# Design review: a minibinder against a cyanobacterial glutaredoxin

Target, a glutaredoxin from Cyanophyceae (possibly one domain of the protein): MKITVVKKMKADGTLCRKSANVIDDLNRLGLVDQIDEFVVAEEHEPTSQGIALALKHNVDAAPFFIVEEGDSTRVYTTYFLFLKEIFNQEVSEDDEIAEIMAQNPDLSFI

Starting design, a 74-residue minibinder: NEAEEAEEEERMTFAELFIFRGRKAESIEEKMRYYLGVLLMARNALLSGTGGAKAMREYEEAERQLEELAKQLQ

This is the structural model for those sequences.
């Protein structure tokens, strides 16, 4: 099984916030050693390897995750689904709810 | 405000980012690389059935820009 994480890099050489958060979370969980490749999609370089992988797999944004096993390839565009299916990780319900509320500010008025 | 704009840029698709940067690029070759990126991303969205009118507009803009840039190299 080969796992590739495609991360997005801004023109100033720093990771985009979502990509940085994914890397930080993988480190916190002790899973970085199980990632075979980290590939960069550069916002300012359409010919970067990460953009080429996005085109190959019909993905329109990063971060995303490519899992190859034998002749099969699976592509995840959702980090939590990738963690759950590949590493059988569980996220606390409070943390999941907090992330949903942060991504959907309209719900905070309830 | 600037914080809301930064959050929107973080959510841009690759095609949106390449249009933004292609418009600001100064060299013909750099512009062509960006608009080729737009064309390919928009084509993939249209072929997968996920693109709709937005992807069609992006494809048409990229095609027009690439045609114009190619004339400038002649």
């Amino acid at each position: 099984m080969k796992i590739t994480v495609v991360k997005k890099m801004k023109a100033d050489g720093t990771l985009c916030r979502k990509s940085a958060n994914v890397i930080d979370d993988l480190n916190r969980l002790g899973l970085v050693d199980q990632i075979d490749e980290f590939v960069v999609a550069e916002e300012h370089e359409p010919t970067s390897q990460g953009i080429a992988l996005a085109l190959k797999h019909n993905v329109d944004a990063a971060p995303f995750f490519i899992v190859e096993e034998g002749d099969s390839t699976r592509v995840y565009t959702t980090y939590f689904l990738f963690l759950k299916e590949i590493f059988n990780q569980e996220v606390s319900e409070d943390d999941e709810i907090a992330e949903i509320m942060a991504q959907n500010p309209d719900l905070s008025f309830i | 405000n600037e914080a809301e704009e930064a959050e929107e840029e973080e959510r841009m698709t690759f095609a949106e980012l390449f249009i933004f940067r292609g418009r600001k690029a100064e060299s013909i070759e750099e512009k062509m690389r960006y608009y080729l990126g737009v064309l390919l991303m928009a084509r993939n969205a249209l072929l997968s059935g996920t693109g709709g009118a937005k992807a069609m507009r992006e494809y048409e803009e990229a095609e027009r820009q690439l045609e114009e840039l190619a004339k400038q190299l002649q």

The site on the target combined a loop carrying E43, H44, E45 and P46, a helix presenting I51, A54 and L55, and a second loop from N58 to A62. Target K8, C16, R17, K18 and A41 completed it. The binder approached with three helices: the first lay against target C16 and R17, the second spanned the two loops, and the third reached from target H44 to L55 and N58.

All structures and binding effects described here were computed, not measured. Each step altered the working design, meaning the best one up to that point.

## Helices 2 and 3 along the target's acidic loop

The first step was R33A, in helix 3, where the arginine had only grazed target E45 and P46. Modelling suggested better binding, and the edit was kept. The alanine retained just a light touch on P46. The contacts did not explain the gain, though alanine suits a helix and the arginine had formed no steady salt bridge that could be lost.

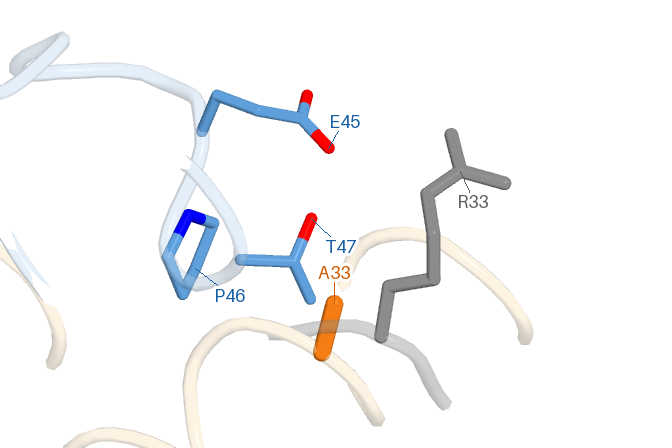
R33A near target E45, P46 and T47, with the old side chain in gray, the new one in orange and target residues in blue. Each close-up shows one of several predicted models, with close polar atoms joined by dashes; only those that persist from model to model count as bonds in the text.

Next came L17R, in helix 2, replacing a leucine that rested against target E43. Predicted affinity fell sharply, and the leucine stayed. The variant could not be placed on the target with confidence. Arginine might seem a natural partner for glutamate, but this position probably needed a nonpolar side chain of leucine's size and shape.

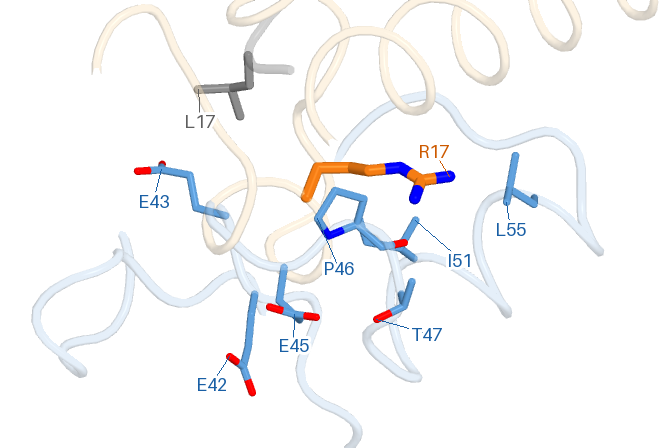
L17R overlaid on the earlier design's pose, with target E42, E43, E45, P46, T47, I51 and L55.

G37V added a side chain at a helix 3 position that had made no lasting contact with the target. This variant was predicted to bind more tightly and became the working design. The valine nestled against target P46 and I51, while binder R21 gained a hydrogen bond to the backbone of target E43. Valine plausibly filled a space that glycine had left open over this hydrophobic surface.

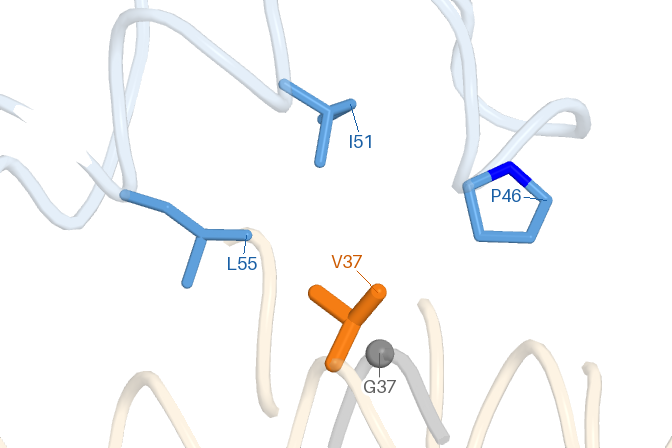
G37V beside target P46, I51 and L55.

R21D reversed a charge in helix 2. The arginine had lain against target E43 and H44, holding E43 through both a salt bridge and a hydrogen bond to its backbone. The edit made the binder much worse in the calculations and was set aside. No reliable bound arrangement emerged. In this sequence, trading the salt bridge for a short acidic side chain near an acidic loop was the likely cost.

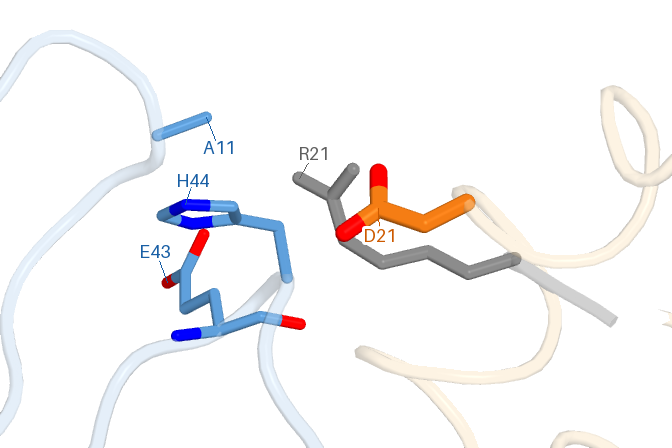
R21D superimposed on the earlier design's pose, near target A11, E43 and H44.

## The connecting loop and the edge of helix 3

T13D changed the loop between binder helices 1 and 2, where threonine leaned on target D60. Modelling suggested essentially unchanged binding, so the threonine was retained. The aspartate still lay against D60, now bringing two negative charges together. Water may have screened the repulsion, or the aspartate may have compensated by capping the start of helix 2.

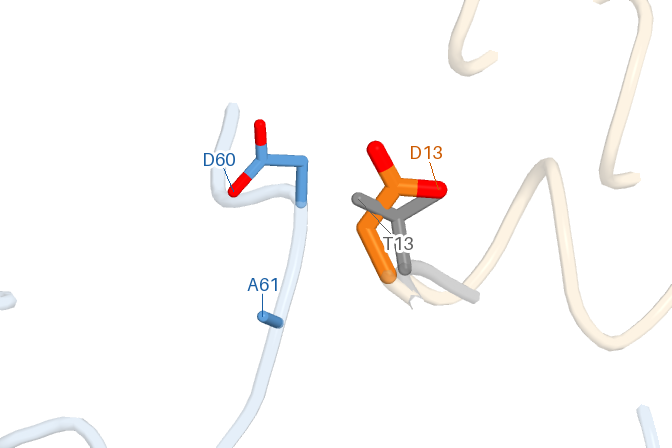
T13D next to target D60 and A61.

Y34W enlarged an aromatic residue in helix 3. The tyrosine had covered target H44 and P46 and made a hydrogen bond to the H44 backbone. With tryptophan, computed affinity dropped, and the edit was not adopted. The larger ring touched H44, E45 and P46 but lacked the hydrogen bond. Binder F18 also lost contact with target P46, and binder V37 with target I51, suggesting that the extra bulk disturbed the neighbouring fit.

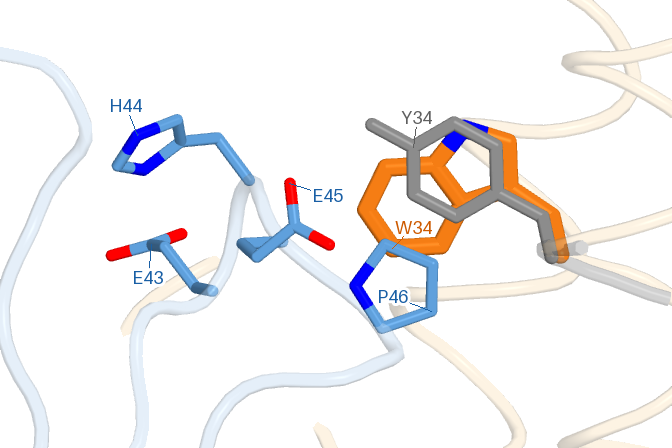
Y34W against target E43, H44, E45 and P46.

## Helix 1 and the face toward E43 and H44

E9I replaced a helix 1 glutamate that merely brushed target K8. The variant was expected to bind more tightly than the working design and took its place. The isoleucine made only faint contact with target K8 and E43. With so little new packing, the benefit may have come from removing a negative charge near E43.

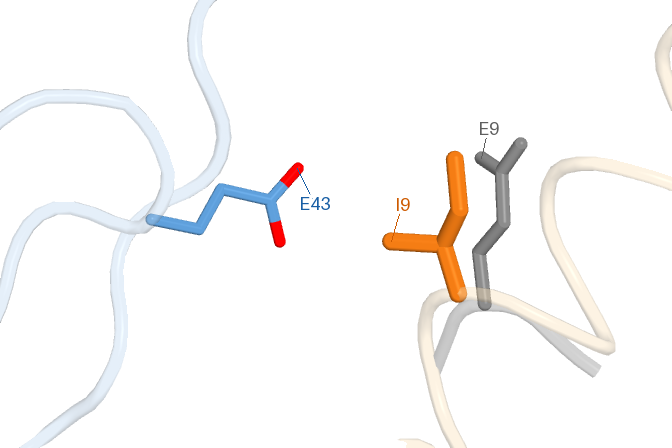
E9I near target E43.

The following step combined R11N, T13D and R21D. Binder R11, in helix 1, had no consistent target contact, T13 rested on target D60, and R21 engaged target E43 and H44. Together the edits made predicted binding far worse, and none was kept. The position of the binder became too uncertain to read contacts from. R21D was a plausible contributor given its earlier result, but the three effects could not be separated.

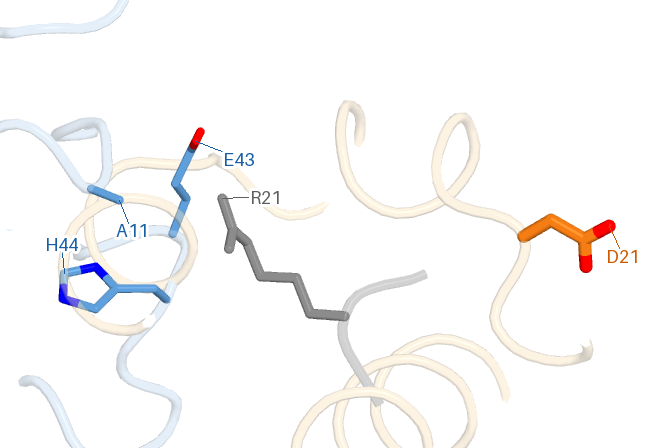
R21D from the three-edit variant, laid onto the earlier design's pose beside target A11, E43 and H44.

L17V shortened the helix 2 leucine lying against target E43. Modelling pointed to poorer binding, and the working design stood. Valine still reached E43, but binder E10 lost its hydrogen bond to the backbone of target K18. Being shorter and less suited to a helix, valine may have subtly changed how the binder sat. Along with L17R, this suggested that leucine's shape mattered as well as its nonpolar character.

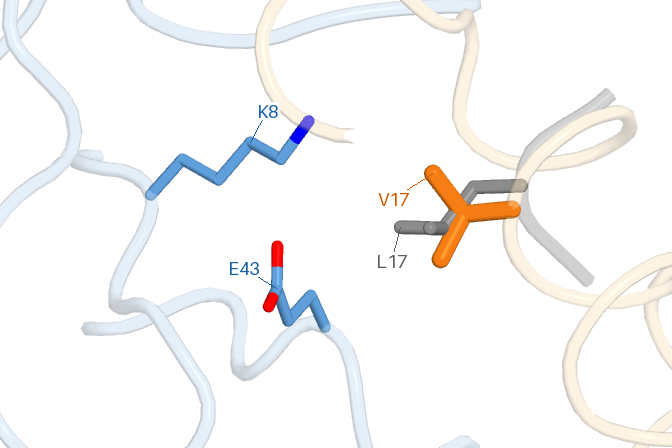
L17V with target K8 and E43.

F18Y, R21S and Y34F were then made together. In helix 2, F18 had contacted target E43, P46 and I51, and R21 had supplied the salt bridge to E43. In helix 3, Y34 had sat on target H44 and P46, hydrogen-bonded to the H44 backbone. Predicted affinity dropped steeply, and all three were discarded.

The new Y18 kept its packing and added hydrogen bonds to the backbone of target E42 and E45, while binder A33 settled onto target P46. S21 bonded to the E43 backbone but offered no salt bridge, and F34 kept its packing without the hydrogen bond. Binder S48 also lost its bond to target N58. The new interactions apparently did not repay the losses, though no single edit could be blamed.

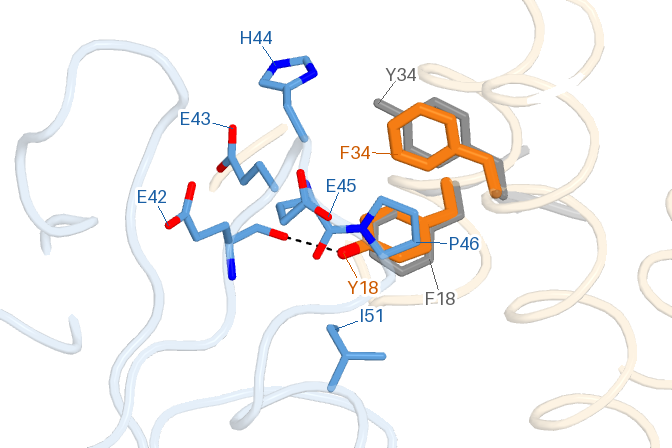
F18Y and Y34F among target E42, E43, H44, E45, P46 and I51.

R21D was tried alone again, now with I9 in place, removing the arginine that paired with target E43 and lay against H44. The variant was predicted to bind far less tightly and was dropped. The binder shifted on the target, leaving the aspartate scarcely in contact with E43 and H44. With these neighbours, aspartate seemed unable to replace the arginine's hold on the loop.

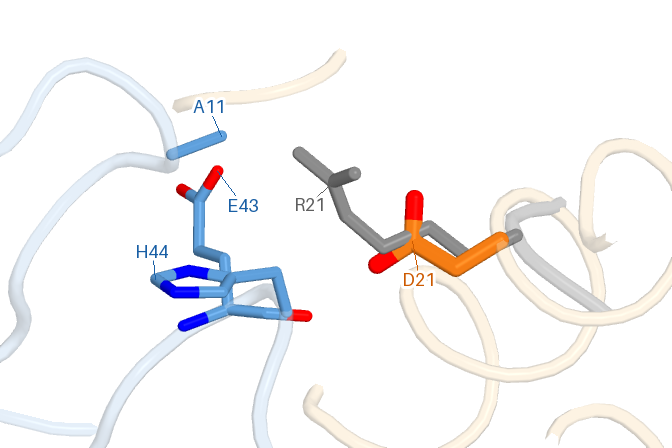
R21D alongside target A11, E43 and H44.

## The end of helix 1 and the turn that follows

E10D shortened a helix 1 glutamate that lay against target C16 and R17 and hydrogen-bonded to the backbone of R17 and K18. The edit weakened computed binding and was not carried forward. Aspartate kept the bond to R17, and its own backbone bonded to target K8, but the packing and the K18 bond disappeared. Since the charge was unchanged, glutamate's extra reach was probably what counted.

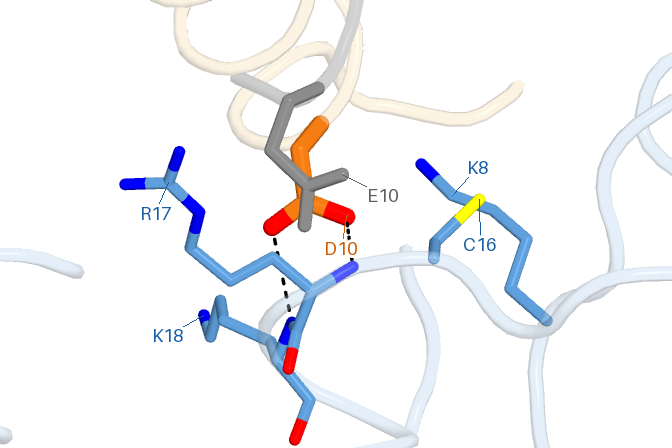
E10D with target K8, C16, R17 and K18.

M12R placed a positive charge in the binder's connecting loop, where methionine had only skimmed target K8. Modelling suggested poorer binding, so methionine remained. The arginine's contact with K8 was just as marginal, leaving the loss unexplained by the interface.

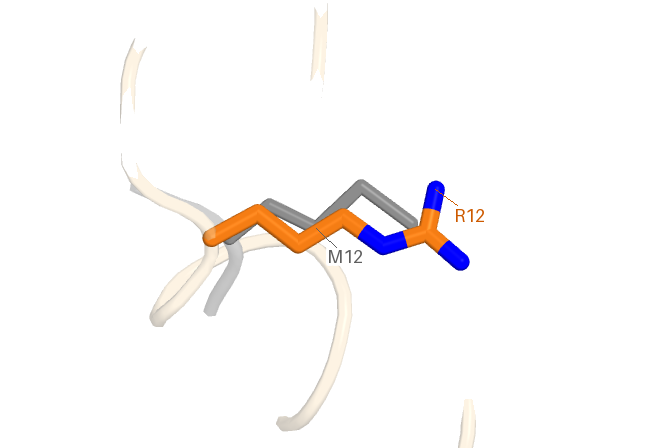
M12R, with no target residue close enough to be drawn.

M12L exchanged the same methionine, with its faint contact to target K8, for another nonpolar residue. Expected affinity fell, and this edit too was left out. Leucine likewise only grazed K8. Because charged and nonpolar replacements both fared worse, methionine's flexible, unbranched chain may have helped shape the binder's own loop.

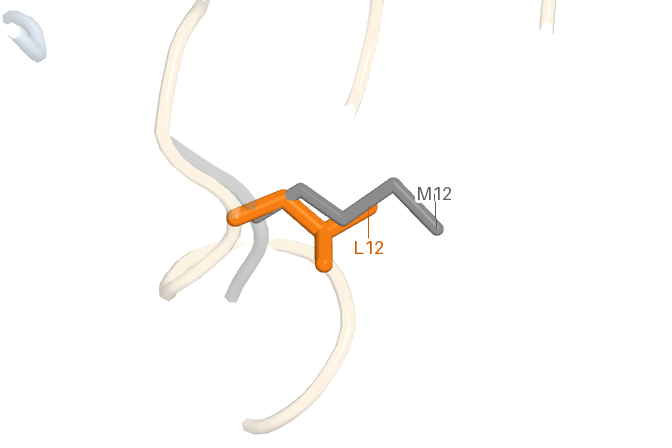
M12L, shown without target residues because none lies near enough.

## Helix 2 and its surroundings

F14N replaced the phenylalanine at the start of helix 2. It had nestled among target A41, I51, A54, D60, A61 and A62, with a backbone-to-backbone hydrogen bond to D60. The variant was predicted to bind far less tightly and was not kept. It yielded no trustworthy placement on the target. A small polar amide probably could not fill this largely hydrophobic pocket.

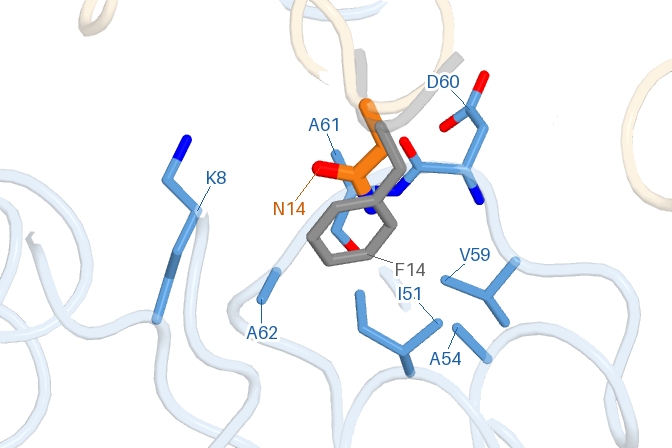
F14N overlaid on the earlier design's pose, among target K8, I51, A54, V59, D60, A61 and A62.

E8L, F20Y and R21D were applied together. Neither E8 in helix 1 nor F20 in helix 2 had kept up any contact with the target, whereas R21 held target E43 and lay against H44. The combination improved predicted binding and became the working design.

L8 and Y20 still made no sustained target contact. D21 gave up E43, but packed against target H44 and hydrogen-bonded to it. Binder I9 now lay firmly against target E43, and binder F18 gained contact with target H44 and E45. Since R21D alone had fared far worse on the same background, E8L, F20Y or both evidently changed its effect, perhaps by adjusting the binder's helices so that aspartate could meet the histidine. Their separate roles were not tested.

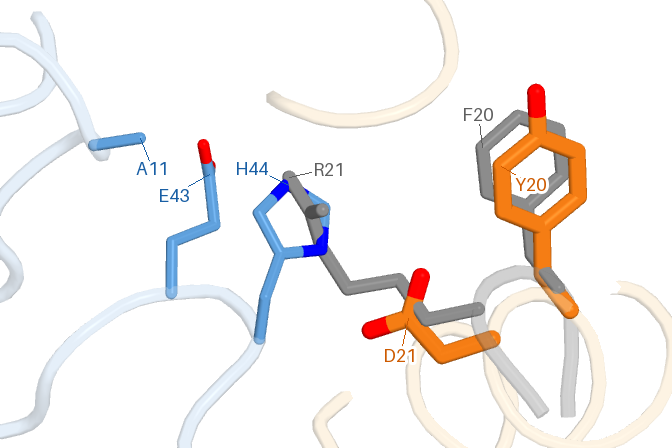
R21D and F20Y near target A11, E43 and H44.

## The resulting design

The best design overall carried E8L, E9I, F20Y, R21D, R33A and G37V. It was predicted to bind far better than the start, with a confidently modelled interface that also included a salt bridge from binder E7 to target R17.

Final sequence: NEAEEAELIERMTFAELFIYDGRKAESIEEKMAYYLVVLLMARNALLSGTGGAKAMREYEEAERQLEELAKQLQ

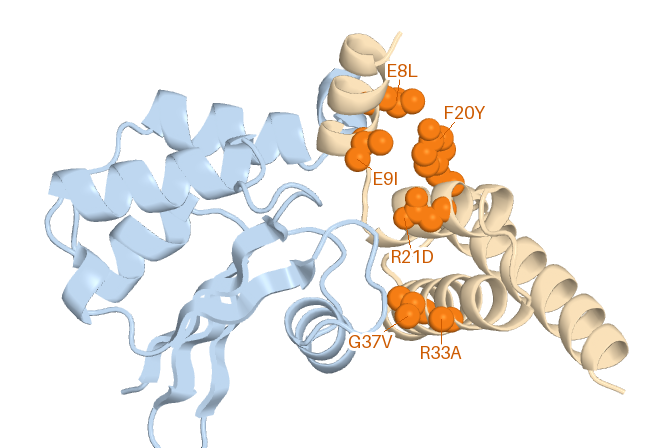
The whole final complex, with the target in pale blue, the binder in pale orange and side chains that differ from the start as orange spheres.

## What this target wants

The predictions favored a hydrophobic center: phenylalanine at binder position 14 in the pocket around target I51, A54 and A62, leucine at 17 against target E43, and valine at 37 over target P46 and I51. Binder F18 shared that surface but was never varied alone. Binder L40, M41, N44 and S48, which met target L55 and N58, went untested.

At the edges, the models preferred side chains with the reach to bond to the target's backbone: glutamate at binder 10 for target R17 and K18, and tyrosine at 34 for target H44. They also favored isoleucine at binder 9, methionine at 12 and alanine at 33, despite light contacts, while 13 tolerated aspartate. Position 21 depended on context, with arginine pairing with target E43, or aspartate with target H44 when binder L8 and Y20 were present.

The predictions argued against a small polar residue at binder 14, arginine or valine at 17, tryptophan at 34, aspartate at 10, arginine or leucine at 12, and R21D on its own.